User: A tryptophan sits on a helix of this target, an EthD family reductase from Arthrobacter, in a mostly helical site with several acidic side chains. How does a nanobody meet that surface?

Target: MYKLIFVTKRKAGLSQEEYFQHYAEVHFPLATAIPGLISYNQMPIVHGAWYGSDSFPDYDAVSEYTFESKEAADLAYASPEGIALNEDTGEFIDWDTVLTIPVEVNQSHTAAKHWVKNRVHQE

Starting nanobody: QVQLVESGGGLVQAGGSLRLSCAASGFPGRIGNVAWYRQAPGKEREWVAAIADSGDSTKYADSVKGRFTISRDNAKNTVYLQMNSLKPEDTAVYYCYVWGRRGYWGQGTQVTVSA

Here is the predicted structure of the unmutated complex.
């Protein structure tokens, strides 16, 4: 598994509200259309400390794209869908400050679901 | 400063061949993935072909598959589009799009295919 992590700031002149509306309504459909995408997450940054953690002042969101391999990601971003996504990025994101972090997934774990659901219809 | 220079365009008769080049300079390292687009007068840009960073993975539009070949020379930071069996409908300005920190467009090279 190969992931691209982008940490982004809104473009000058946009409010956070305008940024997140565009992100959700315009950018999200473009992102989910790219070929070879396994998963995609839009994650607004929660400012404020986790046990005194650093904040990222002026940053608004983290995007996570997952592909099978670097080569799959390369072809996705060179596709018409990937280029359309990249052009849209320039409409609401400050390109000059984007942090791009490519990573590999060595191991992953998903915990079993631990919440109790009302089972009236199942039982 | 990032620069992309397309070259190799020109006038050719139908059935002929041309080789386009997209030479990149000013990137902080080697260029990433590359795509070729074309735009005929009065039409929207059309994606033509793409090549991954490694050079082993390529994709083509149906309209050019079997006639066009994309390749790259990473030592020269240059990508090529070999165009064979050219048709009048291949007439367009051809642009390269190169991924680096972000996407960059070249300025284009004209290809004209006469009957």
């Amino acid at each position: 598994m190969y992931k691209l992590i982008f940490v982004t700031k809104r473009k000058a002149g946009l409010s956070q509200e305008e940024y997140f509306q565009h992100y959700a309504e315009v950018h999200f459909p473009l992102a989910t259309a790219i070929p070879g995408l396994i998963s995609y997450n839009q994650m607004p940054i929660v400012h404020g400390a986790w046990y005194g953690s650093d904040s990222f002042p002026d940053y608004d969101a983290v995007s996570e794209y997952t592909f099978e391999s670097k080569e799959a990601a390369d072809l996705a971003y060179a596709s018409p869908e990937g280029i359309a996504l990249n052009e849209d990025t320039g409409e609401f994101i400050d390109w000059d400050t984007v942090l791009t972090i490519p990573v590999e997934v060595n191991q992953s774990h998903t915990a079993a679901k631990h919440w109790v659901k009302n089972r009236v219809h199942q039982e | 400063q990032v620069q992309l220079v397309e070259s190799g365009g020109g006038l050719v008769q139908a059935g002929g061949s041309l080789r386009l080049s997209c030479a990149a300079s000013g990137f902080p390292g080697r260029i990433g993935n590359v795509a070729w687009y074309r735009q005929a007068p009065g039409k929207e840009r059309e994606w033509v072909a793409a090549i991954a960073d490694s050079g082993d993975s390529t994709k083509y539009a149906d309209s050019v598959k079997g006639r066009f070949t994309i390749s790259r020379d990473n030592a020269k930071n240059t990508v090529y589009l070999q165009m064979n069996s050219l048709k009048p409908e291949d007439t367009a300005v051809y642009y390269c799009y190169v991924w680096g920190r972000r996407g960059y467009w070249g300025q284009g090279t004209q290809v004209t295919v006469s009957a």

Advisor: Every structure and outcome here reflects what a structure prediction model makes of the interface, and none is a laboratory measurement. Numbering runs sequentially along each chain, not by an antibody scheme.

The nanobody's CDR1 and CDR2 face the target's Lys70, Asp74, Leu75 and Ala78, while CDR3 reaches the target's Ile83, Asn86 and that tryptophan, Trp95. Framework aromatics fill in around them. Each round makes substitutions in the reference, the best design so far, and is compared with it.

User: What does A52G do in CDR2?

Advisor: Computed binding stays about level, so the reference stands. Ala52 rests against the target's Asp74 and Leu75, whereas glycine only grazes Asp74, and the binder's Lys59 also leaves Leu75. That packing seems to contribute little.

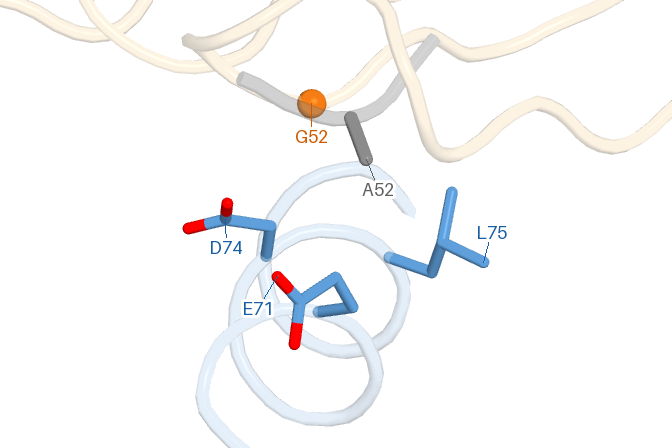
A52G near the target's Glu71, Asp74 and Leu75, with the old side chain gray, the new one orange and target residues blue. Throughout, dashed lines are the polar contacts of just the one model drawn; some don't hold up in repeat predictions, and the text doesn't count them.

User: And D53N in CDR2 with Y97L in CDR3?

Advisor: Predicted binding is much weaker, and the nanobody has no reliable placement. In the reference, Asp53 forms a salt bridge with the target's Lys70, while Tyr97 packs against the target's Ile83 and hydrogen-bonds to Asn86. Asparagine lacks the charge and leucine the hydroxyl, so either could be responsible.

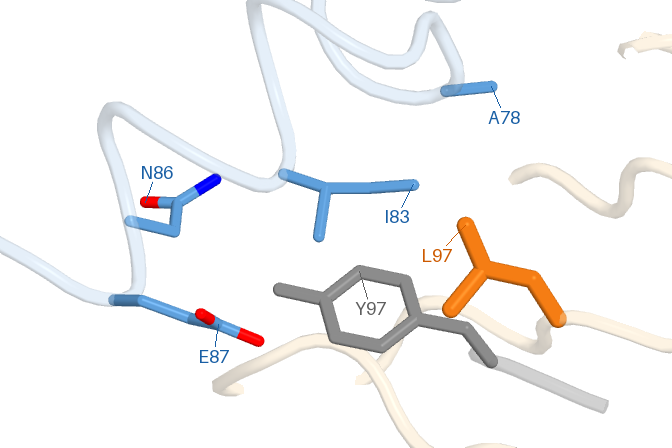
Y97L beside the target's Ala78, Ile83, Asn86 and Glu87.

User: What about S54R with Y97F?

Advisor: The calculation disfavors the pair and yields no dependable pose. Ser54 only brushes the target's Asp74, and arginine adds bulk and charge there. Phenylalanine keeps the ring of Tyr97 but cannot hydrogen-bond to the target's Asn86. The two effects cannot be separated.

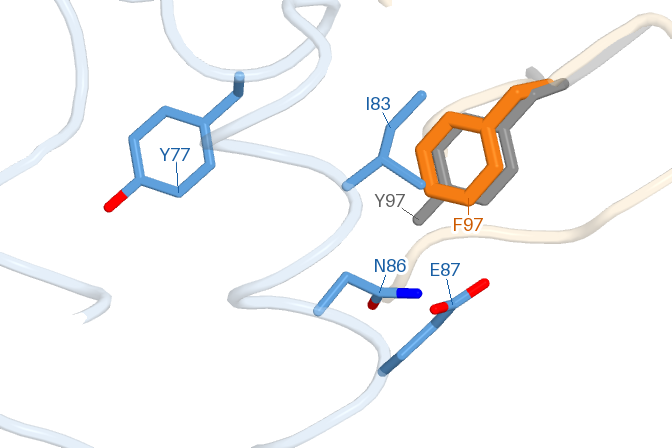
Y97F with the target's Tyr77, Ile83, Asn86 and Glu87.

User: How does T58S fare in CDR2?

Advisor: The modelled interaction is essentially unchanged, and the reference stays. Threonine and serine both just skim the target's Leu75, so the lost methyl group probably has little to do there.

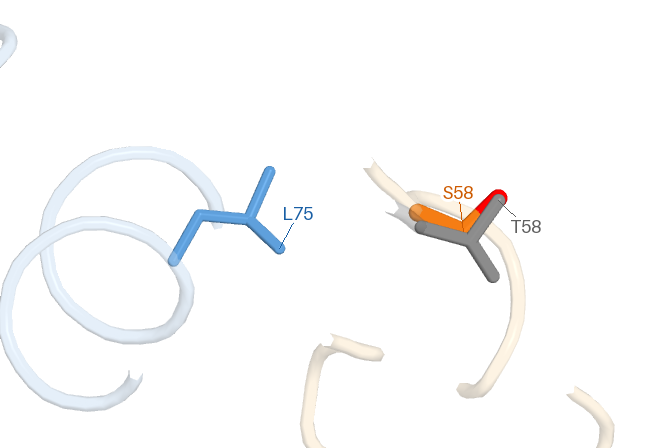
T58S near the target's Leu75.

User: And V34M in CDR1 together with Y97V?

Advisor: Computed binding goes down sharply, and the pose becomes uncertain. Val34 hardly reaches the target's Ala78, so a longer methionine might act through the nanobody's own packing. Valine at 97 has neither the ring that lies on the target's Ile83 nor the hydroxyl that meets Asn86. Either could matter.

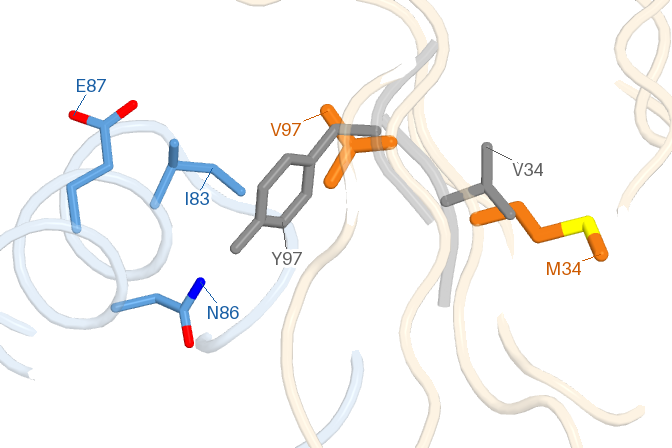
Y97V and V34M, shown with the target's Ile83, Asn86 and Glu87.

User: What happens with D53Y?

Advisor: It is predicted to diminish binding, with no trustworthy pose to inspect. Asp53 pairs with the target's Lys70, and its backbone hydrogen-bonds to the target's Asp74. Tyrosine removes the repulsion between the two aspartates but also the salt bridge, which may matter more.

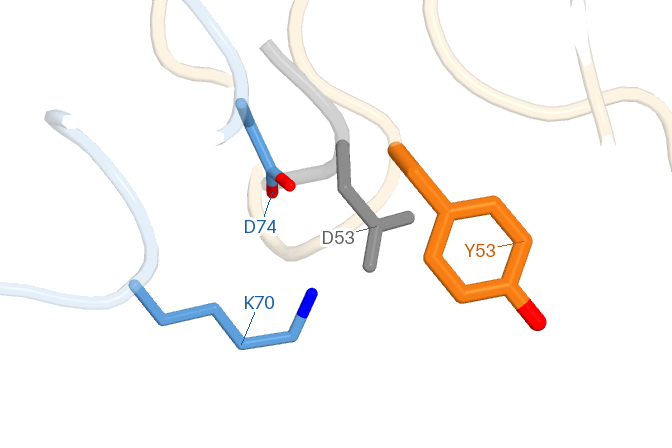
D53Y facing the target's Lys70 and Asp74.

User: And D53H?

Advisor: The modelled interaction gets weaker, and the placement is again unresolved. Histidine is polar but offers the target's Lys70 no negative charge. Both rings tried here are also larger than aspartate, so lost charge and added bulk are each plausible causes.

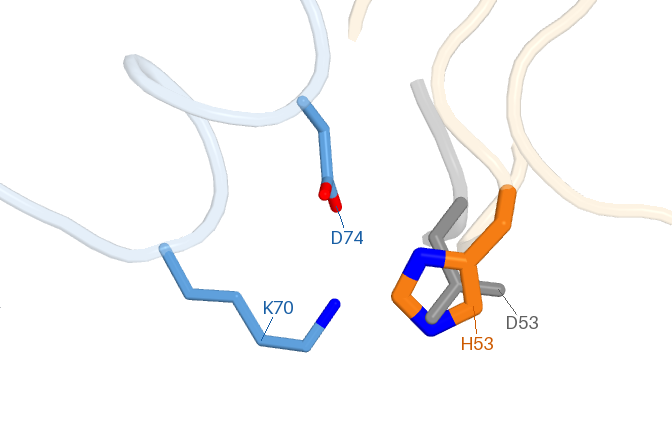
D53H next to the target's Lys70 and Asp74.

User: What do N33Y in CDR1 and D56S in CDR2 do?

Advisor: Predicted binding is much stronger, and this design becomes the reference. Asn33 packs on the target's Asp74 and Ala78 and hydrogen-bonds to the Asp74 backbone. Tyr33 gives up that bond but keeps the packing, extends to the target's Tyr77 and hydrogen-bonds to Asn86. Position 56 stays marginal to the target's Glu71, though serine removes a negative charge near it.

Elsewhere, the binder's Trp99 gains the target's Trp95, Lys59 slips off the target's Leu75, and Arg101 loses its bonds to the target's backbone at Asp96 and Val98. The tyrosine's reach is the most visible explanation, but neither substitution is tested alone.

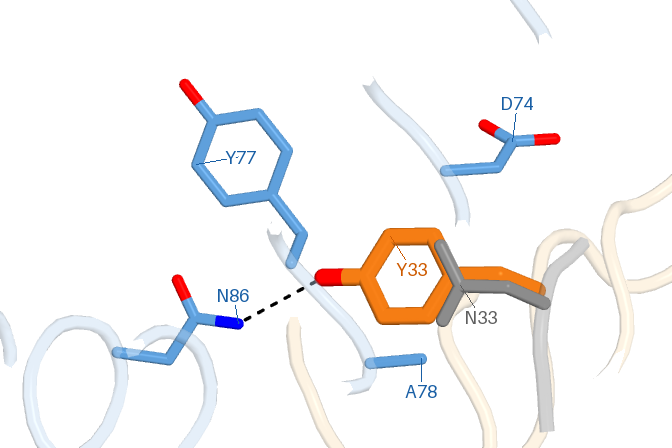
N33Y among the target's Asp74, Tyr77, Ala78 and Asn86.

User: How about K59M in CDR2 with Y97M?

Advisor: The calculation strongly disfavors them. Met59 finds the target's Ser79, and Met97 still touches Ile83 but loses the hydrogen bond to Asn86. The binder's Tyr33 and Asp53 lose contacts with the target's Asp74, and Arg102 leaves the target's Trp95. New packing by Tyr33 and Trp99 apparently does not compensate.

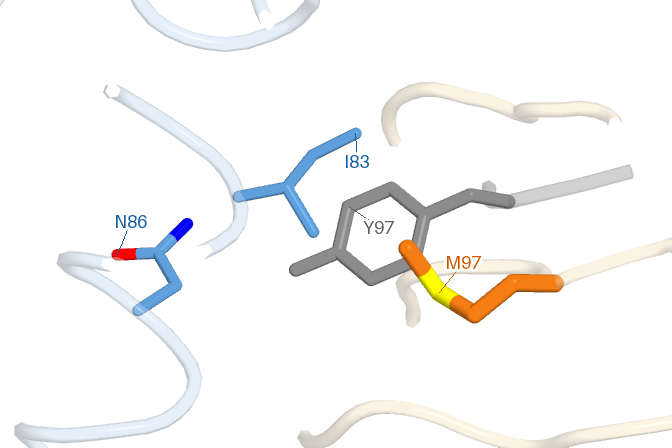
Y97M against the target's Ile83 and Asn86.

User: What does Y97I do alone?

Advisor: Computed binding goes down. Isoleucine keeps contact with the target's Ile83 but cannot bond to Asn86, and the binder's framework Trp105 loses its hydrogen bond to the target's Glu87. Trp99 and Arg101 pick up contacts, yet the result suggests that position 97 needs more than hydrophobic packing.

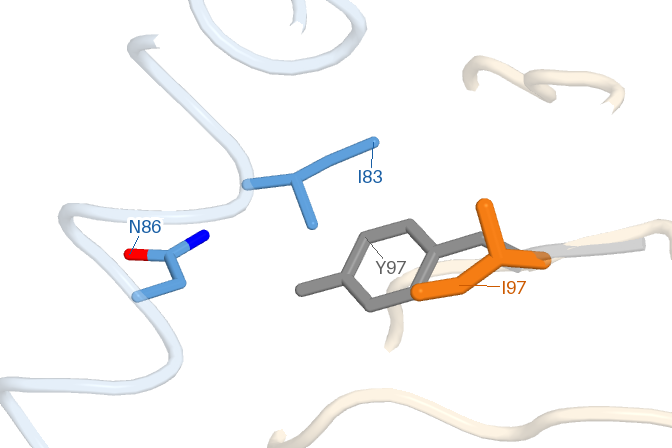
Y97I beside the target's Ile83 and Asn86.

User: And S54F in CDR2?

Advisor: The modelled interaction gets far weaker, leaving no credible pose. Ser54 now lies just within reach of the target's Glu71, so lost contacts hardly explain this. Arginine here also belongs to a disfavored design, hinting that a large side chain crowds or reshapes the loop.

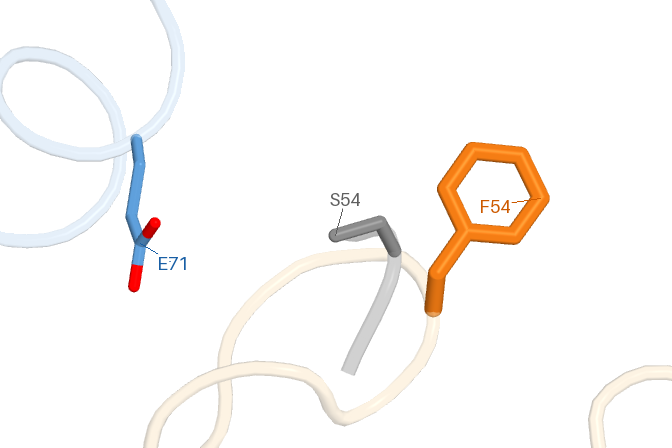
S54F near the target's Glu71.

User: What comes of R102T in CDR3?

Advisor: It is predicted to diminish binding greatly. Arg102 lies against the target's Trp95 and forms a salt bridge with Asp96. Threonine still touches Trp95 but loses the charge pairing, while the binder's Trp99 gains the target's Asn86. A long, positive side chain seems to suit an aromatic ring beside an acid.

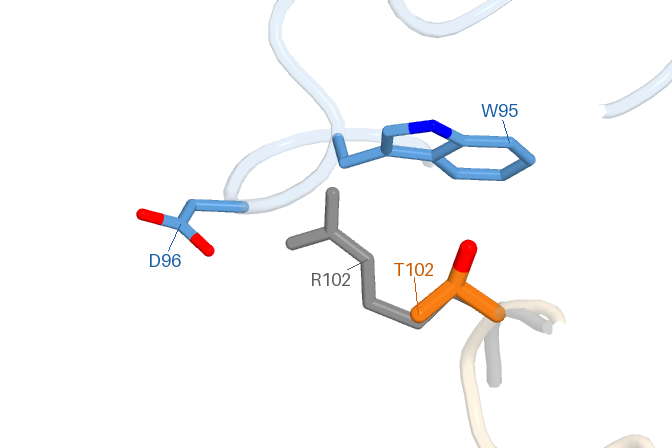
R102T with the target's Trp95 and Asp96.

User: And S56T with S57R, both in CDR2?

Advisor: Predicted binding is about the same, so neither is carried forward. Position 56 remains peripheral, and Arg57 packs on the target's Glu71 and Leu75 just as serine does. No salt bridge appears, so a nearby opposite charge does not guarantee a gain.

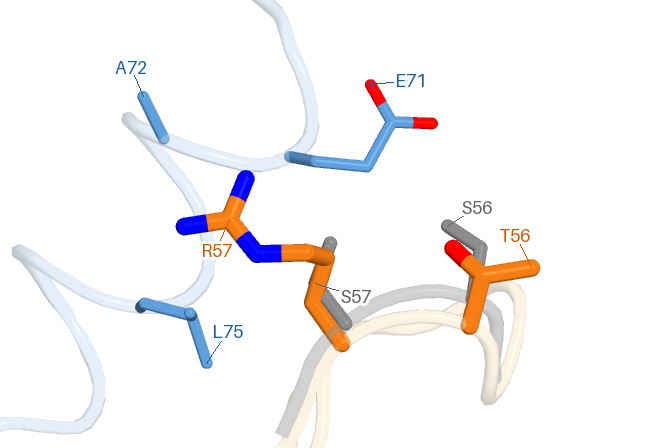
S57R and S56T alongside the target's Glu71, Ala72 and Leu75.

User: How does W99F fare in CDR3?

Advisor: The calculation favors it, making this the new reference. Phenylalanine packs on the target's Trp95 as tryptophan does, and the binder's Arg101 regains its hydrogen bond to the target's Asp96 backbone. The smaller ring may let the loop settle more comfortably.

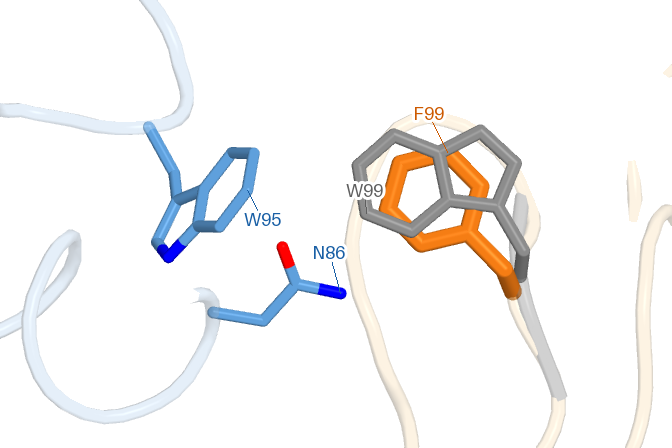
W99F near the target's Asn86 and Trp95.

User: What about Y97G?

Advisor: Predicted binding is weaker. Glycine makes no lasting target contact, giving up both Ile83 and Asn86. The binder's Phe99 leaves the target's Trp95 for Ile83, Asn86 and Glu87, as if filling the vacancy. The bonds from the binder's Asp53 and Arg101 to the target's Asp74 and Asp96, respectively, disappear too.

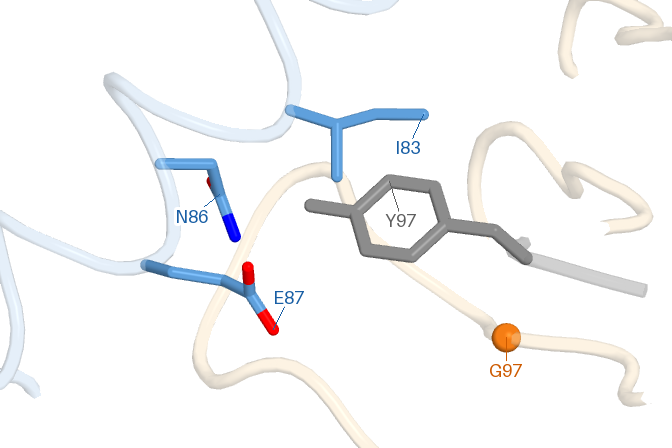
Y97G with the target's Ile83, Asn86 and Glu87.

User: And A52Y with Y97I?

Advisor: Computed binding falls steeply, and no pose can be trusted. Ala52 sits against the target's Asp74, where tyrosine may not fit. Y97I is already disfavored alone on an earlier reference, so the larger drop hints at an added cost at 52 without isolating it.

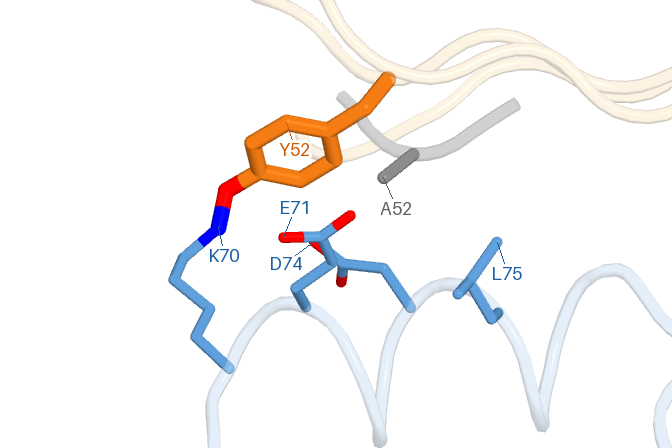
A52Y facing the target's Lys70, Glu71, Asp74 and Leu75.

User: What do D53E and Y97L do together?

Advisor: The modelled interaction gets weaker. Glu53 preserves aspartate's contacts, including the salt bridge to the target's Lys70. Leu97 keeps the target's Ile83 but not Asn86. The binder's Tyr33 and Trp105 also lose their hydrogen bonds to the target's Asn86 and Glu87, and Phe99 leaves Trp95. The pattern points toward leucine, though glutamate is untested alone.

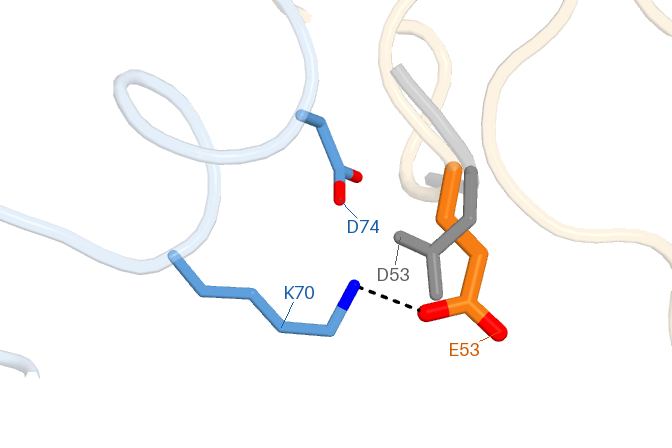
D53E beside the target's Lys70 and Asp74.

User: How about R101M in CDR3?

Advisor: The calculation disfavors it. Arg101 hydrogen-bonds to the target's Asp96 backbone, while methionine only grazes Trp95. It is similarly long but uncharged, with no side-chain donor, which probably explains the loss.

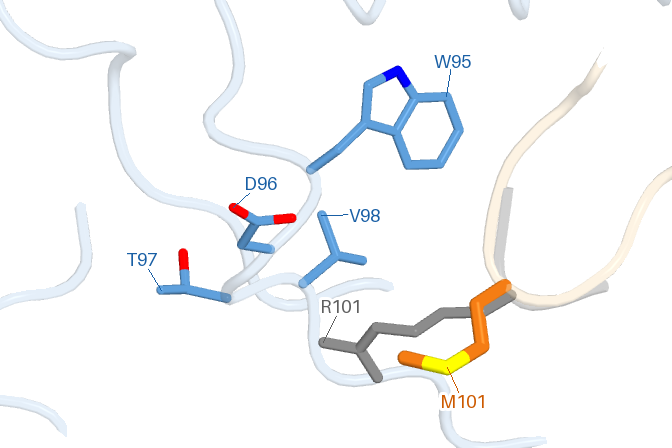
R101M near the target's Trp95, Asp96, Thr97 and Val98.

User: And Y33P with F99W?

Advisor: Computed binding goes down. Pro33 retains only the target's Asp74, losing Tyr77, Ala78 and the bond to Asn86. Trp99 packs on Tyr77 and Asn86 instead of Trp95, and the binder's Trp47 loses the target's Ser79. Tryptophan is already less favored than phenylalanine at 99, so proline's share is unclear.

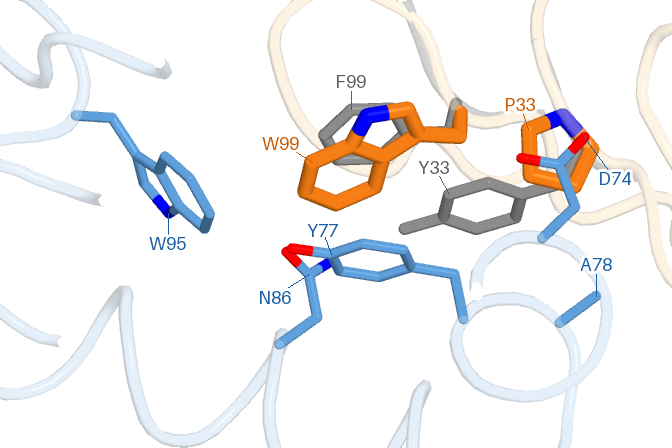
Y33P and F99W with the target's Asp74, Tyr77, Ala78, Asn86 and Trp95.

User: Which design is best overall, and what does this target want?

Advisor: The best carries N33Y, D56S and W99F. Its predicted binding is much stronger than the starting design's, and its interface is modelled with confidence.

Final nanobody: QVQLVESGGGLVQAGGSLRLSCAASGFPGRIGYVAWYRQAPGKEREWVAAIADSGSSTKYADSVKGRFTISRDNAKNTVYLQMNSLKPEDTAVYYCYVFGRRGYWGQGTQVTVSA

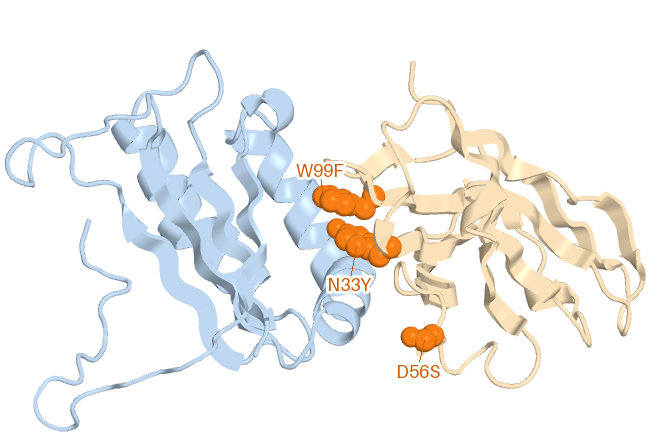
The final complex, with the target pale blue, the binder pale orange and side chains that differ from the start as orange spheres.

The predictions favor aromatic side chains that both pack and hydrogen-bond around the target's Asn86. The binder's Tyr97 also covers the target's Ile83, and Tyr33, favored together with Ser56, spans the target's Asp74, Tyr77 and Ala78. Around the target's Trp95 and Asp96, they favor phenylalanine over tryptophan at binder position 99 and arginines at 101 and 102. Opposite the target's Lys70, they favor an acid at 53.

The framework's Tyr37, Trp47 and Trp105 complete the interface from the target's Ala78 to Glu87, though none is varied. Binder positions 56 to 58 appear tolerant of the substitutions tried. The calculations argue against replacing Tyr97, removing the charges at 53, 101 or 102, and placing bulk at 54 or, less certainly, at 52.